Interviewer: The target is an MGMT family protein from Neisseriales.

Target sequence: MVSAATIKEAVYLVVAAIPSGHVMTYGDIAAMAGWPGRARMVGQLLGSLPEDTQLPWWRVVNAGRTISRRGLTGHDDLQRLILVEEGVTFETNHKIPLRYFYRPASVG

Starting nanobody, numbered sequentially along the chain: EVQLVESGGGLVQAGGSLRLSCVASGITIRNRYLAWYRQPPGNERDWVATIIGEGTVYADSVKGRFTVSRDNAKNTLYLQMNSLEPEDTATYYCWDHRENIWGQGTLVTVSS

In silico complex, binder last:
């Protein structure tokens, strides 16, 4: 049985593993943490992070391969800036090319 | 040893301007991810502005009024605050993301 605290820890470990210059979707993180279909839960967990967190929340994007709005505070602009500084190039339609999506290596 | 020391705070009338400084030692600020935060009396610390490389971004509440910049030769981060409002009253902190180090803060009080 996985408690809410254990789910949170698993999600944070998946997010922490995303390399610089790469991204994952909320759904991919949920699936990798053991909870496929729970993308909204991942969004809620990341939304509760403190402002000065060291967890790389900016490497998490929505299924449309775009930046999700996180309130009305300007954090979407911050996320874009951090990703650009890590080497991500946004398409003119504001999508992130698939080449930046992190795919953990298959075992075997 | 990394240190950040803020200065330039004080009492100012609404509509006025102040420039805050954050002098860094133990790091070179060139291209670093640096930010200003503020803590209003009795409230949590809020993000104000970030500079990474040549890029800058601002919280919605300060856009158009505040400007973050750095002077690499002086190893100093600046926050130019214009059109100050009483709601801008807070202790202002600079923060270095890489070392996760805060300055001690400088108080800005904006009177009506």
């Amino acid at each position: 049985m996985v408690s809410a605290a254990t789910i949170k820890e698993a999600v944070y470990l998946v997010v922490a593993a995303i390399p610089s210059g790469h991204v994952m979707t909320y759904g991919d993180i949920a699936a990798m943490a053991g909870w496929p279909g729970r993308a909204r839960m991942v969004g809620q967990l990341l939304g509760s992070l403190p402002e000065d967190t060291q967890l790389p929340w900016w490497r998490v994007v929505n299924a449309g391969r775009t930046i999700s709005r996180r309130g009305l505070t300007g954090h979407d602009d911050l996320q874009r800036l951090i990703l650009v500084e890590e080497g991500v190039t946004f398409e003119t339609n504001h999508k992130i090319p698939l080449r930046y999506f992190y795919r953990p290596a298959s075992v075997g | 040893e990394v240190q950040l020391v803020e200065s330039g705070g004080g009492l100012v009338q609404a509509g006025g301007s102040l420039r805050l400084s954050c002098v860094a030692s133990g790091i070179t600020i060139r291209n670093r991810y640096l930010a200003w935060y503020r803590q209003p009396p009795g409230n949590e610390r809020d993000w104000v502005a970030t500079i990474i490389g040549e890029g800058t971004v601002y919280a919605d509440s300060v856009k158009g009024r505040f400007t973050v910049s750095r002077d690499n030769a002086k190893n100093t981060l600046y926050l130019q605050m214009n059109s100050l409002e009483p709601e801008d009253t807070a202790t202002y902190y600079c923060w270095d993301h890489r070392e996760n180090i805060w300055g001690q803060g400088t108080l800005v009080t904006v009177s009506s």

Designer: The structures and binding effects here, however plausible, are computed rather than measured.

Interviewer: What does the first step, G55P in the binder's CDR2, do?

Designer: It is predicted to be severely damaging. G55 only grazes the target's L81, and with proline the model finds no reliable binding arrangement. The loop may need a backbone shape that glycine allows.

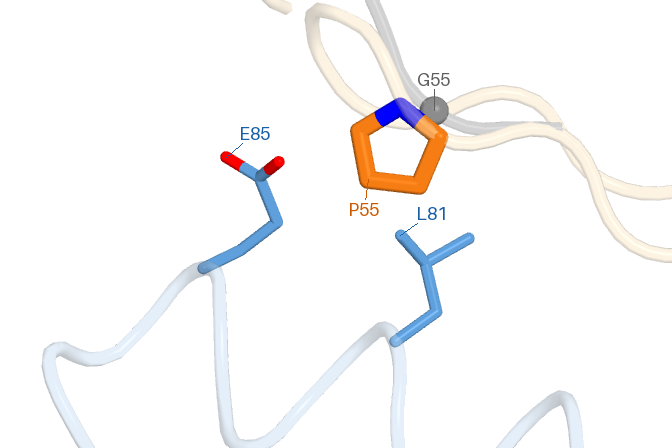
G55P overlaid on the parent's pose near target L81 and E85, with old side chains gray, new ones orange and target residues blue. Dashes in these pictures mark polar contacts in a single prediction; the text goes by what most predictions agree on, which may be fewer bonds.

Interviewer: And T50I, also in CDR2?

Designer: It is predicted to bind far worse. T50 rests against the target's L78, but the variant has no convincing placement. Isoleucine suits a leucine neighbor chemically, so the trouble may be its bulk or the lost hydroxyl.

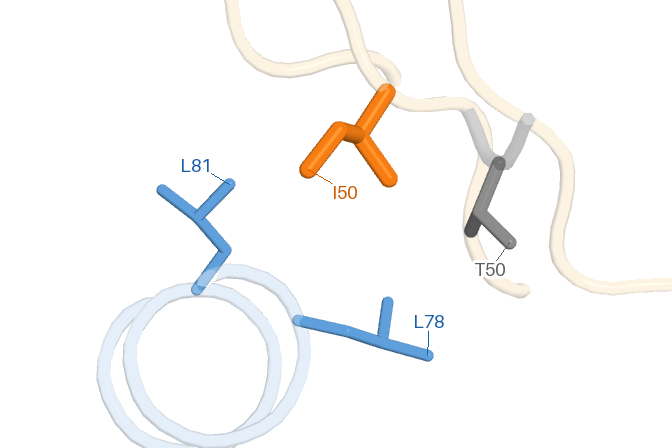
T50I beside target L78 and L81.

Interviewer: What about G55F/H97Y, spanning CDR2 and CDR3?

Designer: The pair is predicted to impair binding greatly. The parent's H97 hydrogen-bonds through its backbone to the target's Q54, and G55 skims target L81. With both aromatics, the docking becomes uncertain, and neither mutation can be blamed separately.

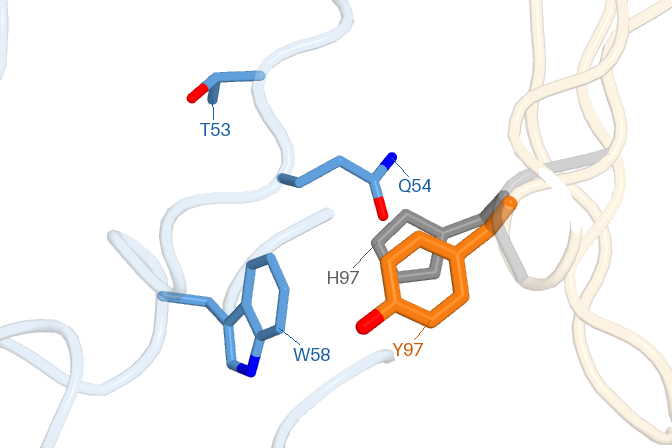
H97Y overlaid on the parent's pose near target T53, Q54 and W58.

Interviewer: How does V57Y in CDR2 fare?

Designer: Much worse binding is predicted. V57 nestles against D77, L78 and L81 on a target helix. Tyrosine yields no dependable complex, probably because its ring needs more room.

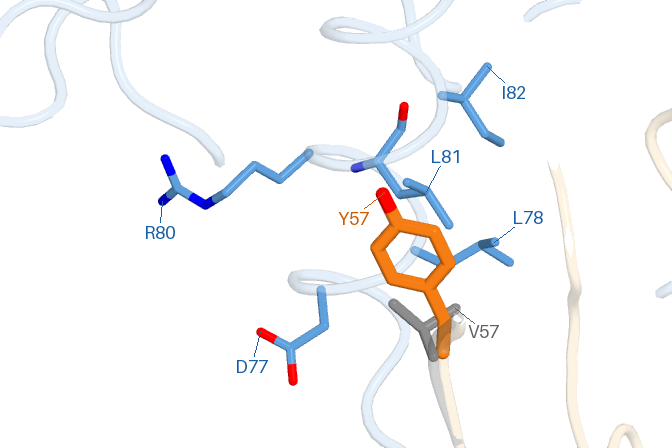
V57Y overlaid on the parent's pose among target D77, L78, R80, L81 and I82.

Interviewer: And T56D/H97Q?

Designer: That is predicted to be advantageous, and it becomes the parent. In CDR2, D56 brushes the target's L81 just as threonine did, while Q97 keeps the backbone hydrogen bond to target Q54. These unchanged contacts don't explain the gain, and the credit belongs to the pair.

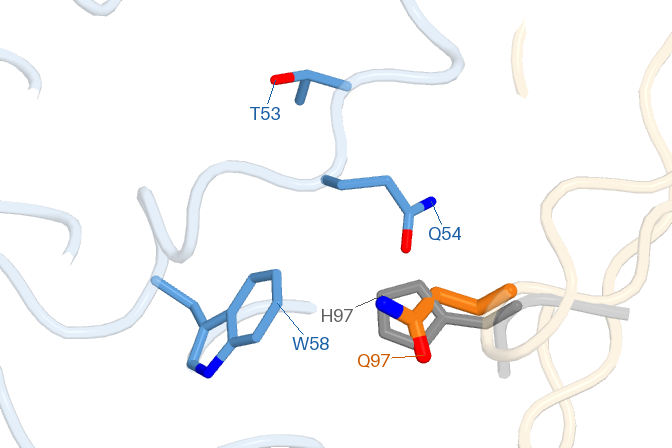
H97Q beside target T53, Q54 and W58.

Interviewer: What follows from W95Q/Q97R in CDR3?

Designer: It is predicted to bind far worse. W95 lay against the target's D52, whereas glutamine scarcely reaches target Q54. R97 trades the bond to Q54 for one to the target's T53 backbone. Binder Y37 gains contact with target D52 and binder R45 forms a salt bridge to it, but binder D46 comes near the like-charged target E51. That repulsion and the lost tryptophan surface may outweigh the gains, though the two mutations can't be separated.

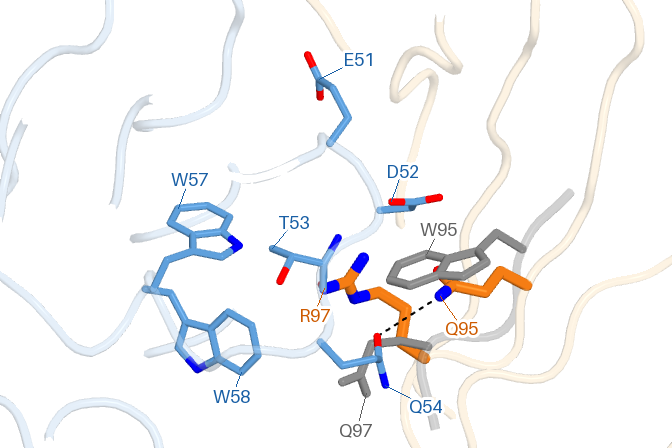
W95Q/Q97R with target E51, D52, T53, Q54, W57 and W58.

Interviewer: What about I52L in CDR2?

Designer: A large loss of binding is predicted. I52 fits against the target's L81, I82 and E85, yet its isomer leaves the binder without a trustworthy position. This suggests that the branching matters as well as the hydrophobicity.

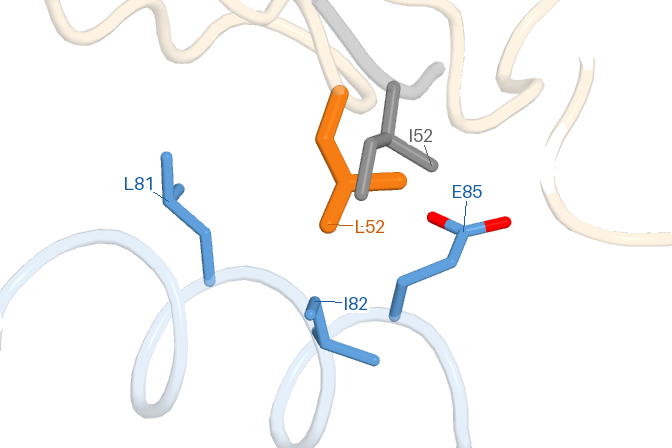
I52L beside target L81, I82 and E85.

Interviewer: And Q97N?

Designer: It is predicted to be strongly damaging. The parent's backbone bond to target Q54 gives way to an uncertain complex. Asparagine keeps the amide and is just one carbon shorter, so that contact alone doesn't explain the loss.

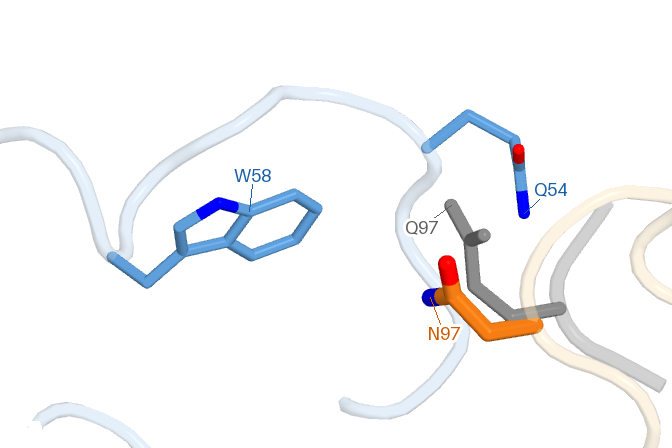
Q97N near target Q54 and W58.

Interviewer: How does T50F do?

Designer: It too is predicted to bind much worse, with no credible docking to replace threonine's contact with target L78. Both replacements here are larger and nonpolar, so the site seems to favor a small side chain, perhaps with a hydroxyl.

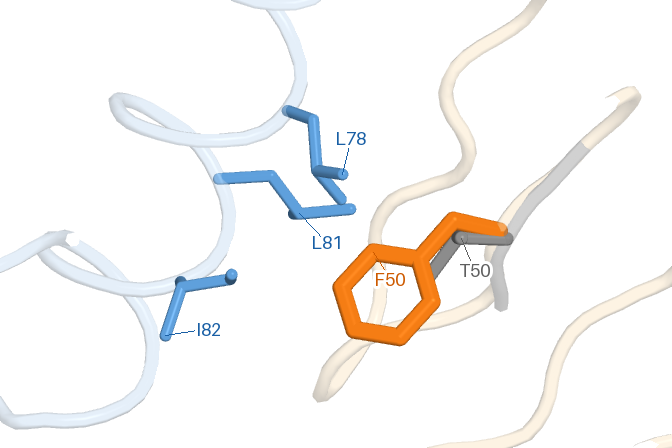
T50F overlaid on the parent's pose near target L78, L81 and I82.

Interviewer: What does V57I do?

Designer: It is predicted to impair binding sharply. Valine sits against the target's D77, L78 and L81, and adding a single carbon leaves no reliable arrangement. As with tyrosine, crowding is the likely reason.

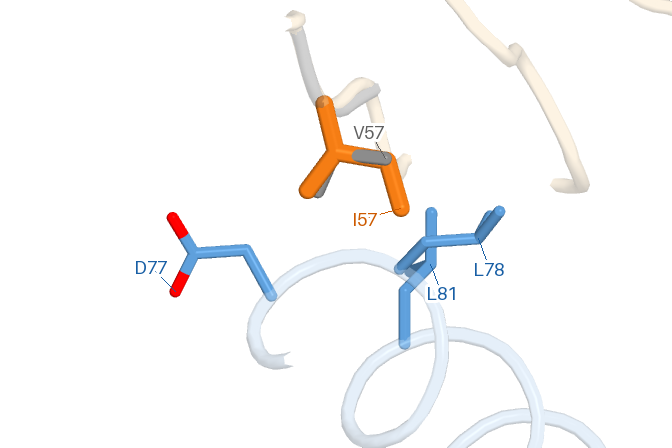
V57I overlaid on the parent's pose beside target D77, L78 and L81.

Interviewer: And G55L?

Designer: Far worse binding is predicted. Leucine might seem a good partner for the target's L81, which glycine hardly meets, but the model cannot place this variant with confidence. Glycine's flexibility or small size probably matters more.

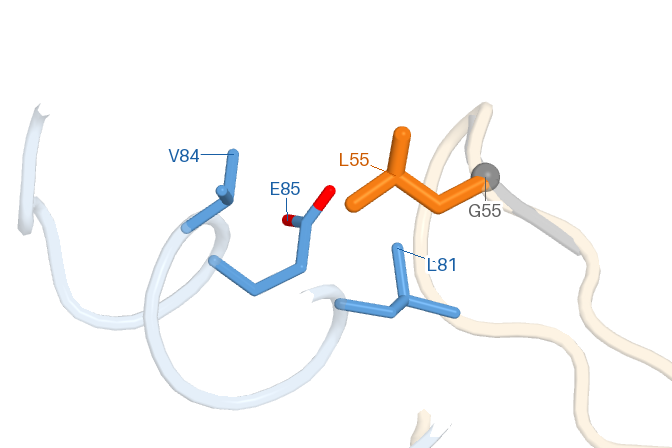
G55L overlaid on the parent's pose near target L81, V84 and E85.

Interviewer: What about N100L in CDR3?

Designer: It is predicted to bind worse. Leucine still leans on the target's Q54, and hydrogen bonds appear from binder Y37 to the target's E51 backbone and from binder W102 to target D52. However, binder Q97 loses its bond to Q54, and binder W47 loses contact with target H75. A polar residue may better support the fit around this target loop.

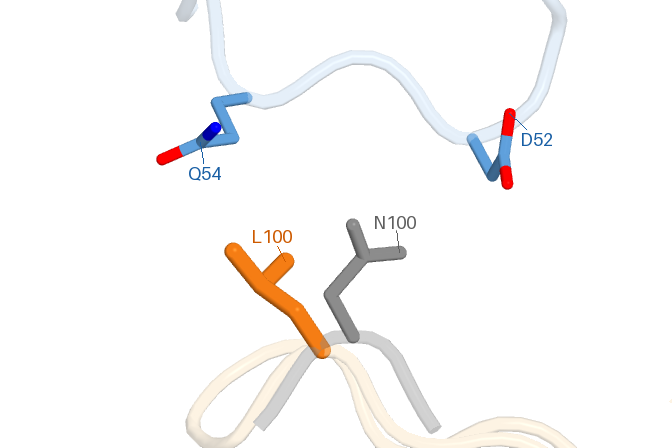
N100L beside target D52 and Q54.

Interviewer: How does G53H in CDR2 fare?

Designer: It is predicted to be very damaging. G53 only just reaches the target's E85. Histidine could in principle hydrogen-bond to that glutamate, but no convincing complex emerges.

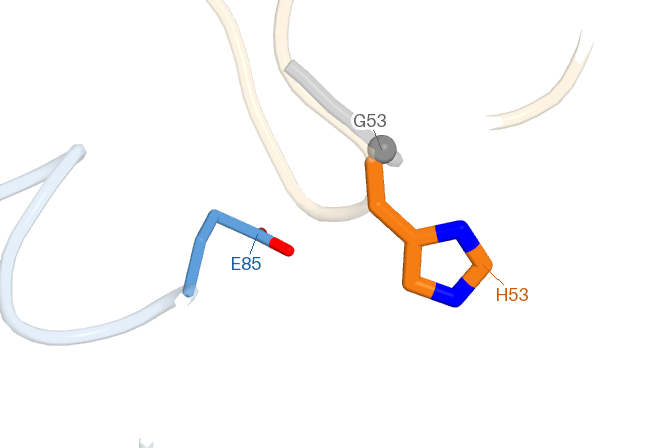
G53H overlaid on the parent's pose near target E85.

Interviewer: And G53L?

Designer: This is also predicted to bind far worse, with an uncertain placement in place of glycine's faint contact with target E85. Polar and nonpolar replacements fare alike, which suggests a need for glycine's compactness or backbone freedom.

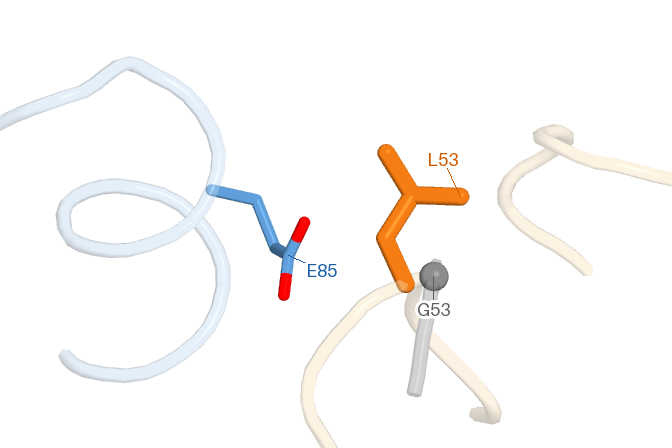
G53L overlaid on the parent's pose near target E85.

Interviewer: What does Y33W in CDR1 do?

Designer: It is predicted to improve binding and is carried forward. Tyrosine lies against the target's I82, and tryptophan keeps that contact while reaching target W58. Binder Y37 and W102 also gain hydrogen bonds to the target's E51 backbone and D52, respectively. Those appeared with N100L too, so the broader hydrophobic contact is the likelier explanation.

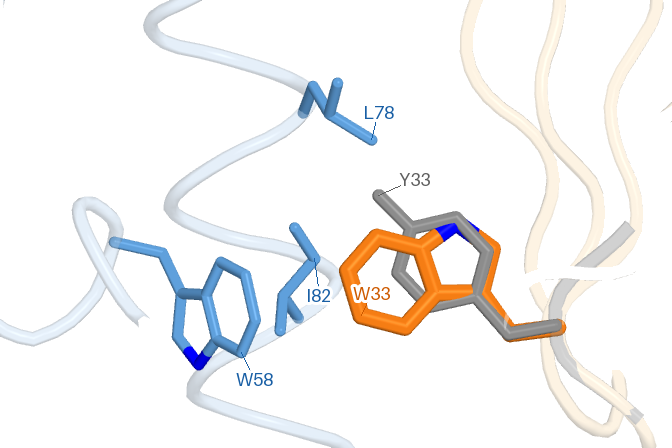
Y33W with target W58, L78 and I82.

Interviewer: What about Y58K in the binder's CDR2?

Designer: It is predicted to impair binding severely. Y58 makes only glancing contact with the target's G74, yet lysine leaves no dependable docking. So slight a contact doesn't explain this, though the ring may support the binder's own structure.

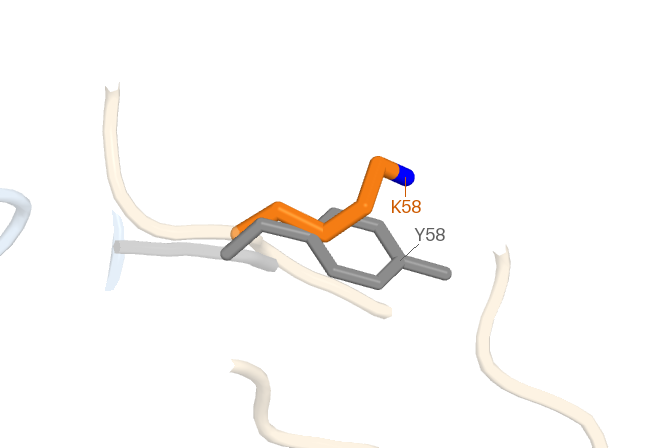
Y58K, with no target residue close enough to be drawn.

Interviewer: And V57A?

Designer: It is predicted to bind better, and it becomes the parent. Alanine keeps valine's contacts with the target's D77, L78 and L81. Since both larger residues are predicted to be damaging, a smaller one plausibly lets the binder settle more comfortably against the helix.

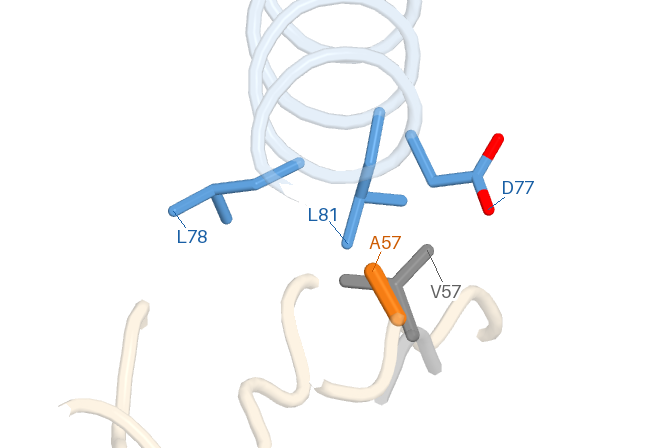
V57A beside target D77, L78 and L81.

Interviewer: How does I52H/Q97N do?

Designer: The pair is predicted to be heavily damaging. In this parent, I52 meets the target's L81, I82 and E85, and Q97 bonds to target Q54 through both backbone and side chain. The variant has no reliable placement. Q97N alone is predicted to harm an earlier parent, so histidine's share is unknown.

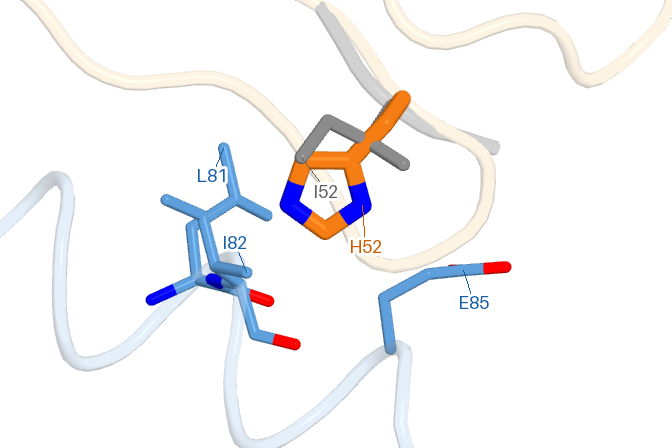
I52H overlaid on the parent's pose beside target L81, I82 and E85.

Interviewer: And G55T/Q97H?

Designer: Much worse binding is predicted. The light touch of G55 on target L81 and the bonds from Q97 to target Q54 give way to an uncertain complex. The starting design accommodates H97, while every variant lacking G55 fares badly, so threonine is the likelier cause, though it isn't isolated.

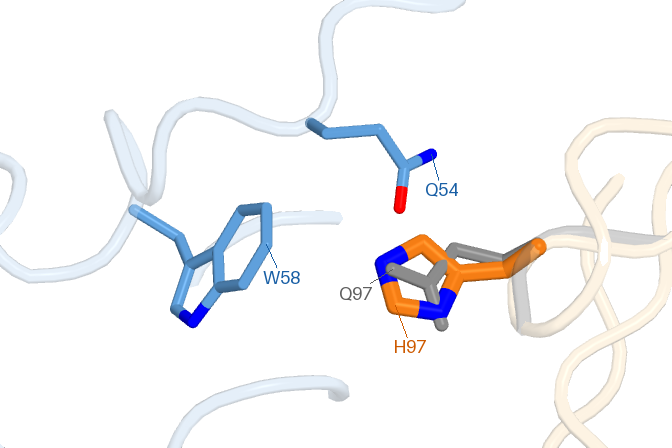
Q97H overlaid on the parent's pose near target Q54 and W58.

Interviewer: Which design comes out best overall?

Designer: The one carrying Y33W/T56D/V57A/H97Q. It is predicted to bind far better than the start, with a confidently modelled interface.

Its sequence is: EVQLVESGGGLVQAGGSLRLSCVASGITIRNRWLAWYRQPPGNERDWVATIIGEGDAYADSVKGRFTVSRDNAKNTLYLQMNSLEPEDTATYYCWDQRENIWGQGTLVTVSS

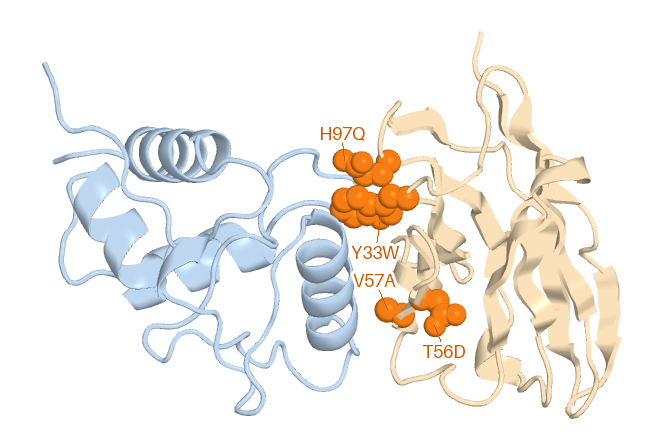
The whole final complex, with the target pale blue, the binder pale orange and side chains that differ from the start as orange spheres.

Interviewer: What does this target want from a binder?

Designer: The predictions favor a close fit to the target's helical patch at L78, L81 and I82. On the binder, that means a small residue at 57, best alanine among those tried, threonine at 50, isoleucine at 52, and tryptophan at 33 to span target I82 and W58.

At the target's loop around E51, D52 and Q54, they favor binder W95 alongside polar Q97 and N100, with Q97 having arrived together with D56. The binder's framework contributes too, though no step mutates it. Y37 and W102 hydrogen-bond to that loop, W47 covers target G74, H75 and L78, D60 pairs its backbone with that of target T73, and K63 forms a salt bridge with target D77.

The predictions argue against added bulk at binder positions 50 and 57, leucine at 52 or 100, and asparagine at 97. They also favor keeping the binder's G53, G55 and Y58, however little these touch the target.